Biochemist: The target is a DUF3850 domain-containing protein from Bacillota, possibly just one domain of it. The site spans helices, strands and loops, mixing acidic and hydrophobic side chains.

The target sequence: MISVKGDDFKMAEHTRHKLKIKEDFANAIITGDKNFEIRKNDRGFQRGDLIEFVVVDDKGVAHHHEIDEYIYKINYVMNGYGLKNGYVVFGIEDVFK

The starting antibody Fv: VH: QVQLVQSGAEVKKPGSSVKVSCKASGGTISNSPVSWVRQAPGQGLEWMGWIYPIKGKTNYAQKFQGRVIITADESSNTAYMELNSLKSEDTAVYYCAKRNFYDYSNGNYVRIYAFQIWGQGTMVTVSS VL: DIVLTQTPLSLPVSLGDQASISCRSSQSVVDYNGFNRVHWYLQKPGQSPKLLIYKAEYRDSGVPDRFSGSGSGTDFTLKISRVEAEDLGVYFCSQKVVPSYVTFGAGTKLELK

Predicted starting complex, target first:
């Protein structure tokens, strides 16, 4: 039997980021094919921060998606290596895996 | 394993509201969505919506939009379903349900997208 | 909304019979990973539903191997190789593929002749 430790339950001390995402990227995150994001670091993304995705269409209108049932945690952050200045790549994992 | 215990049966008049509670024990309410499903006497199951407590996000079945409010209180480990403007056809047993948190298999996490955990049900009777 | 149609609605049996229950969806319930997002529940009289089969073919923990699920796309079947008294009740199929809405079939009552 797998149990979830309570340290993730105390997430009030982590910054929560709501990020817009296109459906095909959200699909890839759900399947596990995509476990990262490349973003302008305008929010100070840090390891341990939480990510809530909102799927939007081409007009920027939010709509329901399976990813609404999940919350993610940043587990790795990197810059440089050919990324534009001010951009980061960060890895994500399901908070309650 | 998480267990879900619901509030007791209620008798309501048409036009009133009901609020049913669903308290988790043996684990957290917060780690996955809590769904509400109802069953009229002698009828099938009808999904009403869910809340994901840690996000505060809700999703309602179209039939119940505008009449149902699903909430959660993480500090009491309890989810709630409130149904407004009750009619006789709202007479039903109301269940809360959750998926279990990951099922580990063959060294990999396996996600089960089904309701493994159900409350005992709350009978709501709407009569004049 | 995806409509699930179960047949038959009532299935009279004798103990020891084989039983077969069909669930047909109005559109594909295959997810991005190729899994069929159809699940089977048993509700015994006076009880909450209990999960039997998830993702069309996988038995939940503790479910006897006389229960099996099969099918793909839109057509799904639950089979019981030898019906026992504790198997009597109402069987529901459900789906949760896209959008994030859950729907259920109308149920199939497995009952003694």
């Amino acid at each position: 039997m797998i149990s979830v430790k309570g340290d993730d339950f105390k997430m009030a001390e982590h910054t929560r980021h709501k990020l817009k995402i296109k459906e095909d990227f959200a699909n890839a995150i759900i399947t596990g094919d995509k476990n990262f994001e490349i973003r302008k670091n305008d929010r100070g993304f840090q390891r341990g921060d939480l990510i809530e995705f909102v799927v939007v269409d081409d007009k920027g209108v939010a709509h329901h998606h399976e990813i609404d049932e999940y919350i993610y945690k940043i587990n790795y952050v990197m810059n440089g290596y050919g990324l534009k200045n001010g951009y980061v790549v960060f890895g994500i994992e399901d908070v309650f895996k | 394993q998480v267990q879900l215990v619901q509030s007791g049966a209620e008798v309501k008049k048409p036009g009133s509201s009901v609020k049913v509670s669903c308290k988790a024990s043996g684990g957290t309410i917060s780690n996955s969505p809590v769904s509400w499903v109802r069953q009229a006497p002698g009828q099938g199951l009808e999904w009403m919506g869910w809340i994901y407590p840690i996000k505060g996000k809700t999703n309602y079945a179209q039939k119940f939009q505008g009449r149902v409010i699903i909430t959660a209180d993480e500090s009491s480990n309890t989810a709630y379903m409130e149904l407004n403007s009750l009619k006789s056809e709202d007479t039903a047993v109301y269940y809360c349900a959750k998926r279990n948190f990951y099922d580990y298999s063959n060294g990999n996490y396996v996600r089960i997208y089904a309701f493994q955990i159900w409350g005992q049900g709350t009978m709501v009777t709407v009569s004049s | 909304d995806i409509v699930l149609t179960q047949t038959p609605l009532s299935l009279p049996v004798s103990l020891g019979d084989q039983a077969s229950i069909s669930c047909r969806s109005s559109q594909s319930v295959v997810d991005y990973n190729g899994f069929n997002r159809v699940h089977w529940y048993l509700q015994k009289p006076g009880q909450s539903p209990k999960l039997l089969i998830y993702k069309a073919e996988y038995r939940d923990s503790g479910v006897p191997d006389r229960f099996s699920g099969s099918g793909s796309g839109t057509d799904f079947t639950l089979k019981i190789s030898r019906v026992e008294a504790e198997d009597l009740g109402v069987y529901f199929c459900s789906q949760k593929v896209v959008p994030s809405y859950v729907t259920f079939g109308a149920g199939t009552k497995l009952e003694l002749k």

Structural biologist: Nothing here is measured; structures and effects on binding are all predictions. Numbering runs sequentially along each chain, and residues without a heavy-chain or light-chain label are the target's.

Biochemist: The first design changes heavy-chain Asn31 to Tyr, Tyr52 to Phe and Tyr113 to His, plus light-chain Tyr32 to Leu. What do the originals touch?

Structural biologist: In order, they meet Phe96; Glu69 and Tyr70; the fringes of Glu66 and Tyr70; and Asn27 and Thr31, with a hydrogen bond to Asn27. The set is computed to be strongly favorable and becomes the current lead. The pose shifts: heavy-chain Tyr31 covers Ile71 and Val95, heavy-chain Phe52 adds Ile71, and light-chain Leu32 trades the hydrogen bond for contact with Ile30. Better hydrophobic burial probably helps, though no single replacement can claim the credit.

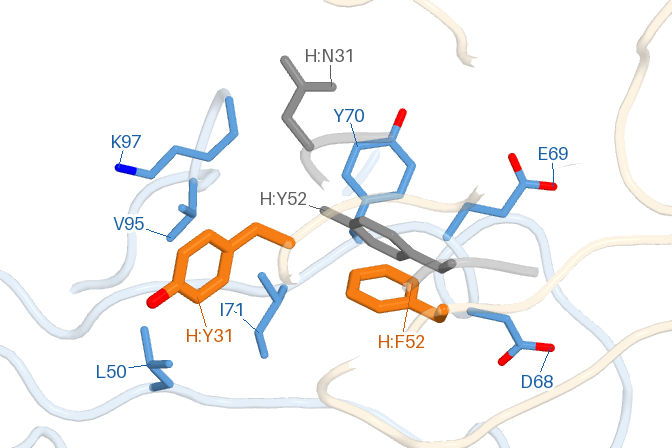
Heavy-chain Tyr52 to Phe and Asn31 to Tyr near target Glu69, Tyr70, Ile71 and Val95, with old side chains gray, new ones orange and the target blue. These views use one predicted model apiece and draw its polar contacts as dashes; only those that persist from model to model count as bonds in the text.

Biochemist: What about heavy-chain Tyr31 to Leu with light-chain Asn33 to Lys?

Structural biologist: The tyrosine covers Ile71 and Val95; the asparagine grazes Ile30 and Thr31. This pair is computed to be unfavorable. The leucine turns to Phe9, Met11 and Phe96, the lysine leans on Ile30 and Thr31, and light-chain Asp31 nears Glu66. Uncovering Ile71 or crowding like charges may be responsible.

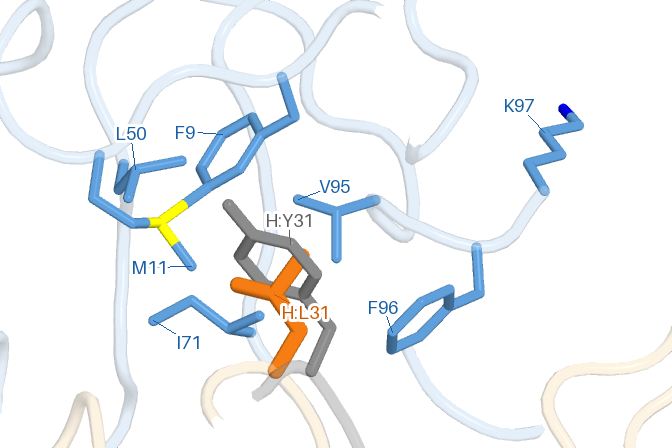
Heavy-chain Tyr31 to Leu beside target Phe9, Met11, Ile71 and Phe96.

Biochemist: And heavy-chain Asn59 to Thr with Val110 to Glu?

Structural biologist: The asparagine skims His64, and the valine has no lasting contact. The computed effect is neutral. Both new residues stay peripheral, and a salt bridge from heavy-chain Lys57 to Asp68 brings no evident gain.

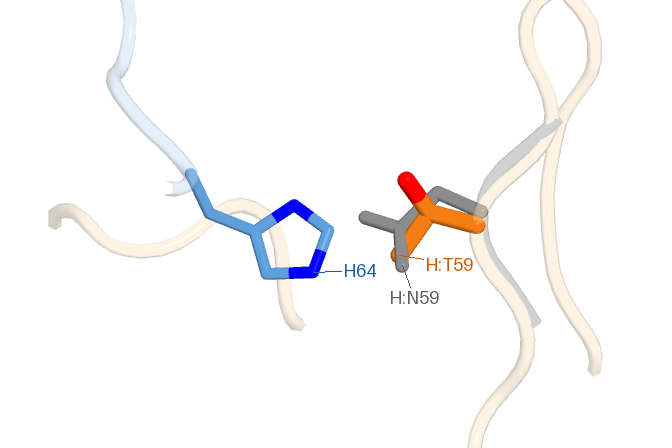
Heavy-chain Asn59 to Thr near target His64.

Biochemist: Take heavy-chain Pro33 to Leu, Phe101 to Trp and Arg111 to Gly, with light-chain Arg37 to Lys.

Structural biologist: The proline touches Glu69, and the phenylalanine Phe96 and Lys97. The heavy-chain arginine lies against Tyr70 and pairs with Asp94; the light-chain one pairs with Glu66. Together these are computed to be very unfavorable. Only the glycine loses its partners, but the pose moves and heavy-chain Arg99 abandons Glu69 for Asp94. Removing heavy-chain Arg111 plausibly unsettles the charge pairing.

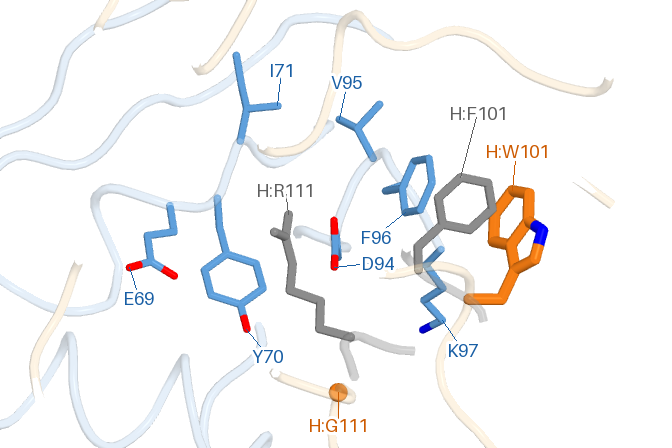
Heavy-chain Arg111 to Gly and Phe101 to Trp near target Tyr70, Asp94 and Phe96.

Biochemist: How about heavy-chain Thr28 to Val, Tyr31 to Met, Phe52 to Ser and Phe101 to Asn?

Structural biologist: The threonine is free of the target, while the rings cover Glu69 through Ile71 and Val95 through Lys97. The result is computed to be sharply unfavorable. In a shifted pose, the methionine finds Phe96, the serine hardly reaches Asp68, and the asparagine meets Tyr70. The salt bridge to Asp94 also breaks. Stripping these rings likely leaves hydrophobic surface poorly covered.

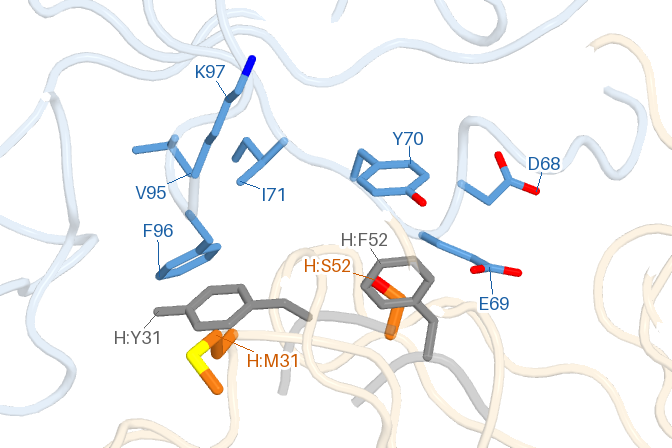
Heavy-chain Tyr31 to Met and Phe52 to Ser near target Tyr70, Ile71 and Val95.

Biochemist: Consider heavy-chain Phe52 to Ile, Lys57 to Phe and Asn59 to Leu, with light-chain Leu32 to Lys.

Structural biologist: Respectively, the originals span Glu69 through Ile71, touch Asp68, skim His64, and contact Asn27, Ile30 and Thr31. This is computed to be highly unfavorable. The isoleucine keeps only Glu69 and the new lysine only Asn27. That lost packing may outweigh the new phenylalanine's contact with His64.

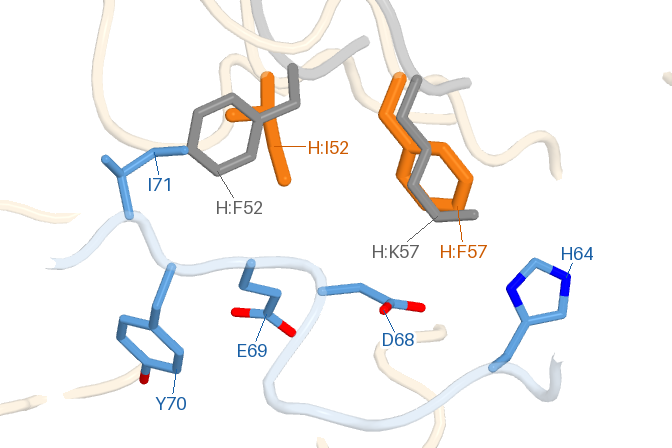
Heavy-chain Phe52 to Ile and Lys57 to Phe near target His64, Asp68 and Glu69.

Biochemist: What happens with heavy-chain Phe101 to Gln and His113 to Arg?

Structural biologist: The ring rests on Phe96 and Lys97; the histidine brushes Glu66 and Tyr70. The change is computed to be unfavorable. The glutamine touches Tyr70 and Phe96, and the arginine pairs with Glu66, but heavy-chain Arg99 loses its salt bridge to Glu69. The new pairing seemingly cannot repay that loss and the missing ring.

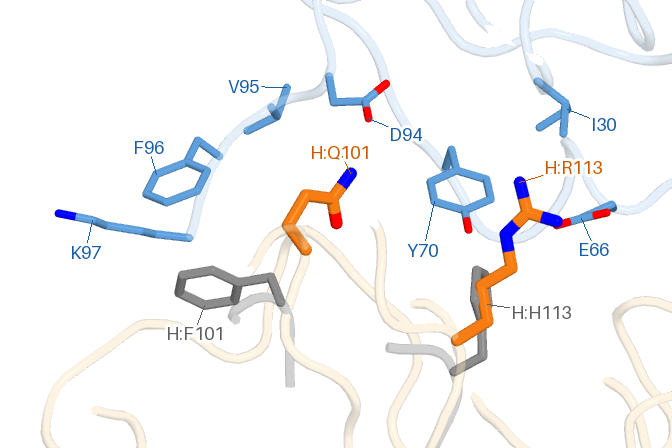
Heavy-chain Phe101 to Gln and His113 to Arg near target Glu66, Tyr70 and Phe96.

Biochemist: And heavy-chain Arg99 to Lys with light-chain Asn33 to Ser?

Structural biologist: The arginine pairs with Glu69, and the asparagine grazes Ile30 and Thr31. Computed to be favorable, this becomes the current lead. The lysine keeps the salt bridge and the serine just brushes Thr31, so the contacts leave the gain unexplained.

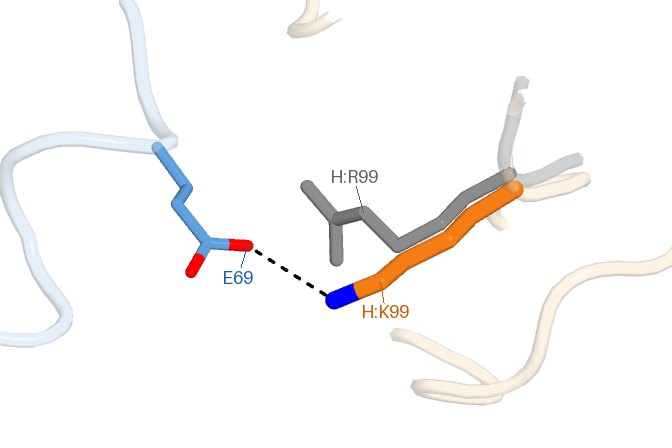
Heavy-chain Arg99 to Lys beside target Glu69.

Biochemist: What of heavy-chain Phe101 to Tyr and light-chain Leu32 to Ile?

Structural biologist: In the current lead they touch Phe96 and Asn27, respectively. The pair is computed to be neutral. Both contacts persist and the isoleucine adds Thr31; apparently these close chemical relatives do similar work.

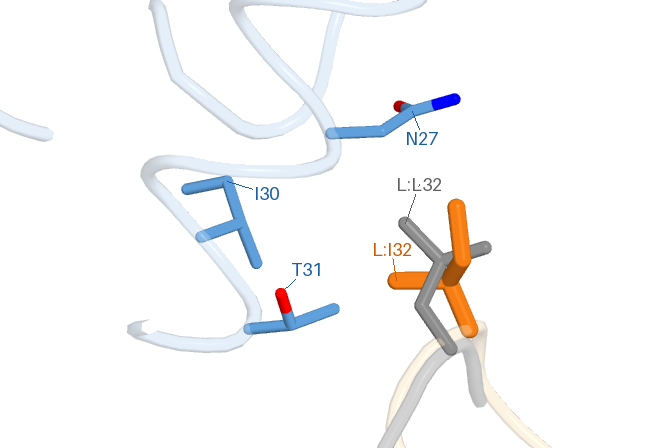
Light-chain Leu32 to Ile near target Asn27, Ile30 and Thr31.

Biochemist: Suppose heavy-chain Phe52 goes to Leu, Lys99 to Asp and Arg111 to Lys, and light-chain Lys96 to Ser.

Structural biologist: The ring spans Glu69 through Ile71, both lysines pair with Glu69, and the arginine engages Tyr70 and Asp94. That combination is computed to be strongly unfavorable. The leucine misses Ile71, and all those salt bridges vanish. Putting an acid where a base faced Glu69 probably adds to the cost.

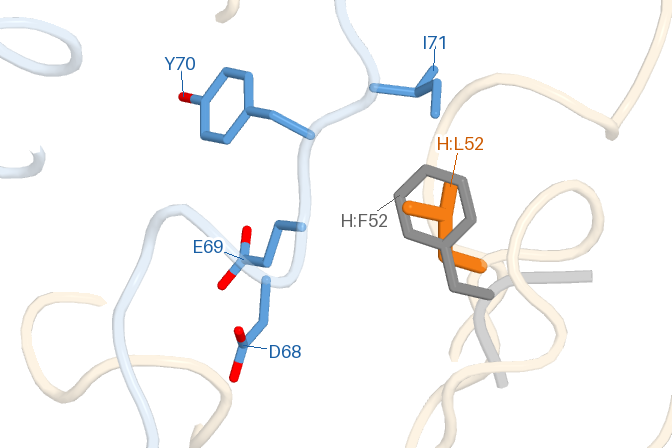
Heavy-chain Phe52 to Leu near target Glu69, Tyr70 and Ile71.

Biochemist: How do light-chain Pro99 to Tyr and Ser100 to Arg fare?

Structural biologist: The originals contact His65 and His64, respectively. The design is computed to make no real difference. The tyrosine only skims His64 and the arginine finds no partner, suggesting that this edge contributes little.

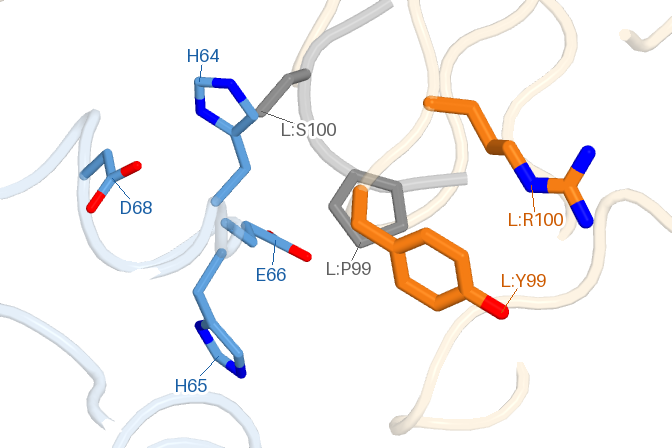
Light-chain Pro99 to Tyr and Ser100 to Arg near target His64 and His65.

Biochemist: Now heavy-chain Pro33 to Ala, Phe101 to Tyr, Tyr109 to Glu and His113 to Asn?

Structural biologist: The first three touch Glu69, Phe96 and Lys97 in turn; the histidine brushes Glu66 and Tyr70. These are computed to be unfavorable. The pose shifts, the alanine loses Glu69, and the glutamate pairs with Lys97. An exposed salt bridge may be a poor substitute for the lost packing.

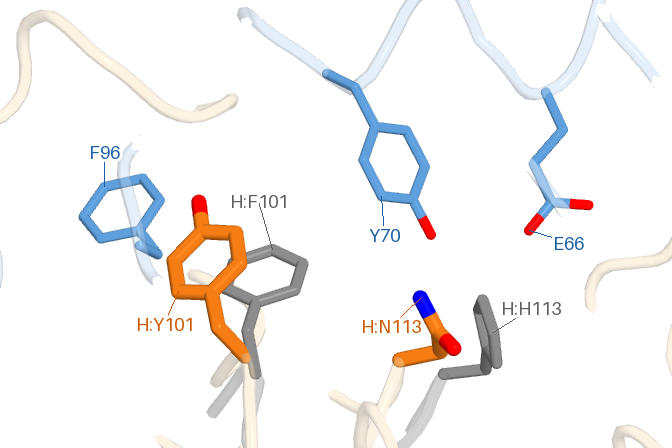
Heavy-chain Phe101 to Tyr and His113 to Asn near target Glu66, Tyr70 and Phe96.

Biochemist: What about heavy-chain Trp50 to Asn, again with His113 to Asn?

Structural biologist: The tryptophan lies across Asp68 and Glu69, with the histidine marginal as before. The outcome is computed to be unfavorable. Heavy-chain Asn50 reaches neither acid, and heavy-chain Lys57 also leaves Asp68. Since the histidine's replacement keeps its faint contacts, the missing indole is the likelier cause.

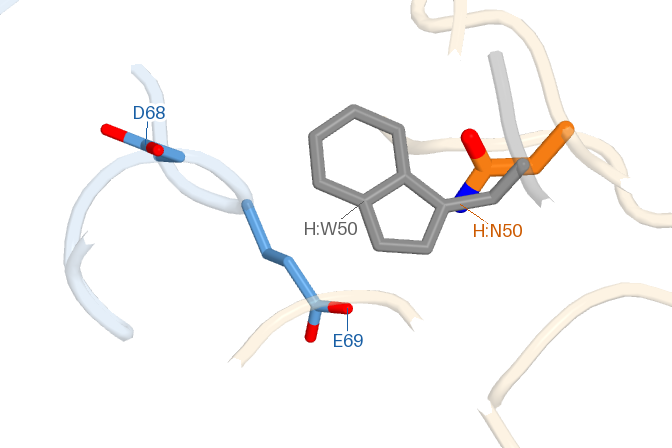
Heavy-chain Trp50 to Asn beside target Asp68 and Glu69.

Biochemist: And heavy-chain Tyr31 to Val with Arg111 to Tyr?

Structural biologist: Here the tyrosine reaches Phe9, Met11, Ile71, Val95 and Phe96, while the arginine holds Tyr70 and Asp94. The pair is computed to be unfavorable. The valine loses Phe9 and Met11, and a hydrogen bond to Asp94 replaces the salt bridge. Either reduced reach or lost charge could matter.

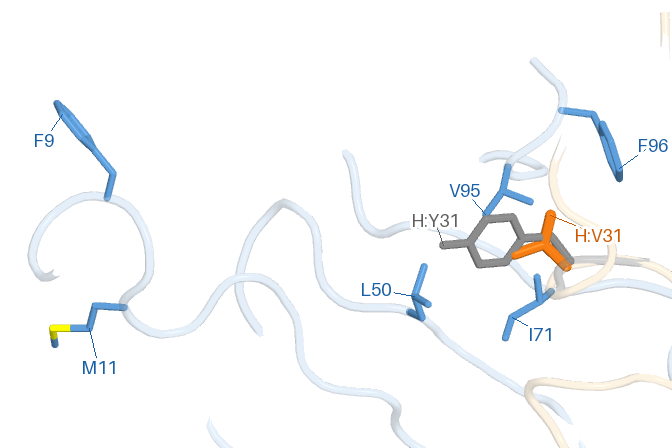
Heavy-chain Tyr31 to Val near target Phe9, Met11, Ile71 and Val95.

Biochemist: Then heavy-chain Tyr104 to Thr and light-chain Lys96 to Thr?

Structural biologist: The tyrosine has no persistent contact; the lysine pairs with Glu69. This design is computed to be favorable and becomes the current lead. Neither threonine engages the target, so the contacts offer no explanation. Perhaps heavy-chain Lys99 alone satisfies Glu69.

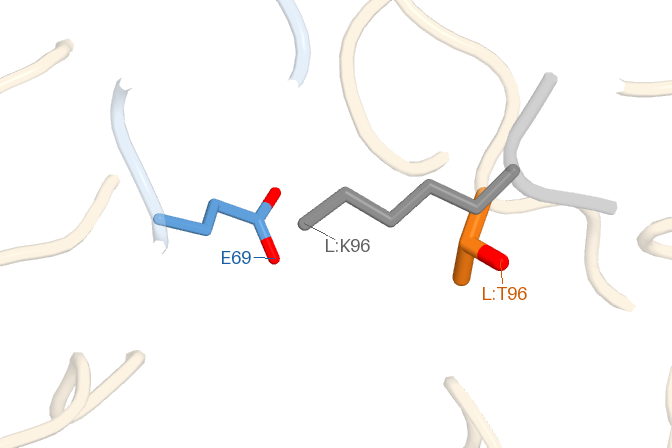
Light-chain Lys96 to Thr near target Glu69.

Biochemist: What follows from heavy-chain Tyr31 to Asp and Pro33 to Gly?

Structural biologist: The tyrosine covers Ile71, Val95 and Phe96, and the proline meets Glu69. The effect is computed to be severely unfavorable. The pose moves, the aspartate keeps only Phe96, and the glycine loses contact. A charge likely suits this hydrophobic patch badly, and glycine may loosen the loop.

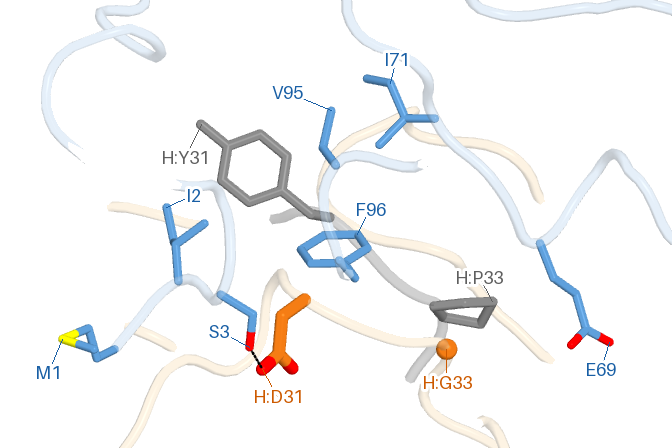
Heavy-chain Tyr31 to Asp and Pro33 to Gly near target Glu69, Ile71 and Phe96.

Biochemist: Take heavy-chain Trp50 to Lys, Phe52 to Tyr and His113 to Arg, with light-chain Arg37 to Lys.

Structural biologist: The tryptophan and phenylalanine cover Asp68 through Ile71, the histidine brushes Glu66 and Tyr70, and the arginine pairs with Glu66. This set is computed to be very unfavorable. No reliable binding arrangement emerges, so new contacts are unknown and blaming the lost tryptophan is only a guess.

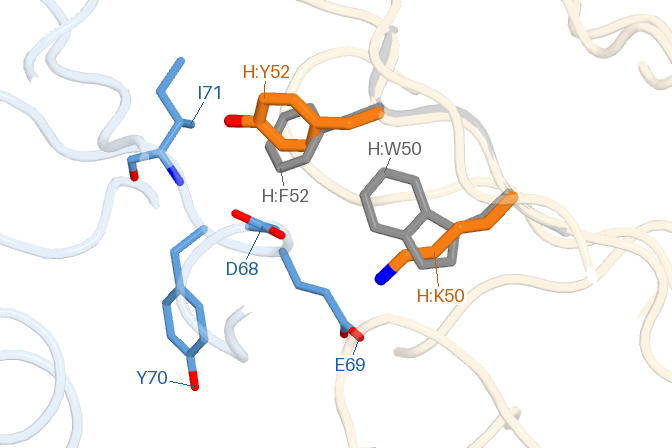
Heavy-chain Phe52 to Tyr and Trp50 to Lys, overlaid on the earlier design's pose near target Asp68 through Ile71.

Biochemist: How about heavy-chain Lys55 to Tyr, with light-chain Leu32 to Ser, Arg37 to Asn and Val98 to His?

Structural biologist: The lysine touches Glu52 and hydrogen-bonds to the backbone of Asp68 and Tyr70. The leucine meets Asn27 and Ile30, the arginine pairs with Glu66, and the valine is free. These are computed to be strongly unfavorable. The tyrosine loses the Asp68 backbone bond, the serine leaves Ile30 and hydrogen-bonds to Glu66, and the asparagine has no partner. Removing positive charge from this acidic surface probably hurts.

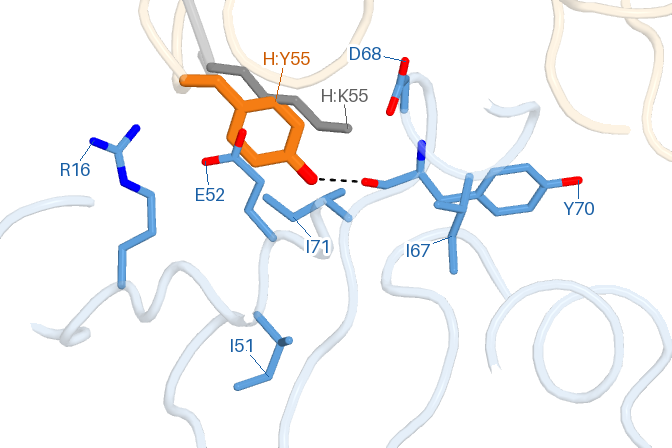
Heavy-chain Lys55 to Tyr near target Glu52, Asp68, Tyr70 and Ile71.

Biochemist: Which design is best overall?

Structural biologist: The current lead, whose predicted binding is far better than the start's, with a confidently modelled interface. It carries heavy-chain Tyr31, Phe52, Lys99, Thr104 and His113, and light-chain Leu32, Ser33 and Thr96.

Its sequence: VH: QVQLVQSGAEVKKPGSSVKVSCKASGGTISYSPVSWVRQAPGQGLEWMGWIFPIKGKTNYAQKFQGRVIITADESSNTAYMELNSLKSEDTAVYYCAKKNFYDTSNGNYVRIHAFQIWGQGTMVTVSS VL: DIVLTQTPLSLPVSLGDQASISCRSSQSVVDLSGFNRVHWYLQKPGQSPKLLIYKAEYRDSGVPDRFSGSGSGTDFTLKISRVEAEDLGVYFCSQTVVPSYVTFGAGTKLELK

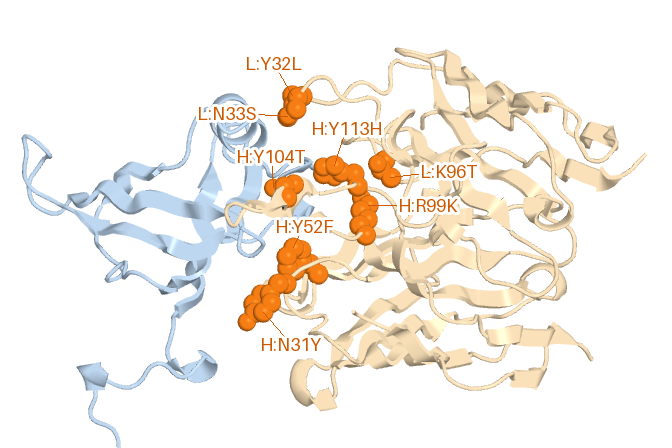
The final complex, with the target pale blue, the binder pale orange and side chains that differ from the start as orange spheres.

Biochemist: So what does this target want from a binder?

Structural biologist: The predictions favor aromatic cover with well-placed positive charges, though grouped replacements leave individual roles uncertain. On the heavy chain, that means Tyr31 over target Ile71, Val95 and Phe96; Trp50, Phe52 and Pro33 along target Asp68 through Ile71; and Phe or Tyr at 101, with Tyr109, by target Phe96. Heavy-chain Lys99 and Arg111 and light-chain Arg37 pair with target Glu69, Asp94 and Glu66, while heavy-chain Lys55 grips the target backbone. Light-chain position 32 suits Leu or Ile. The predictions disfavor shrinking the central rings, putting acids at heavy-chain 31 or 99, and giving up packing merely to add a salt bridge.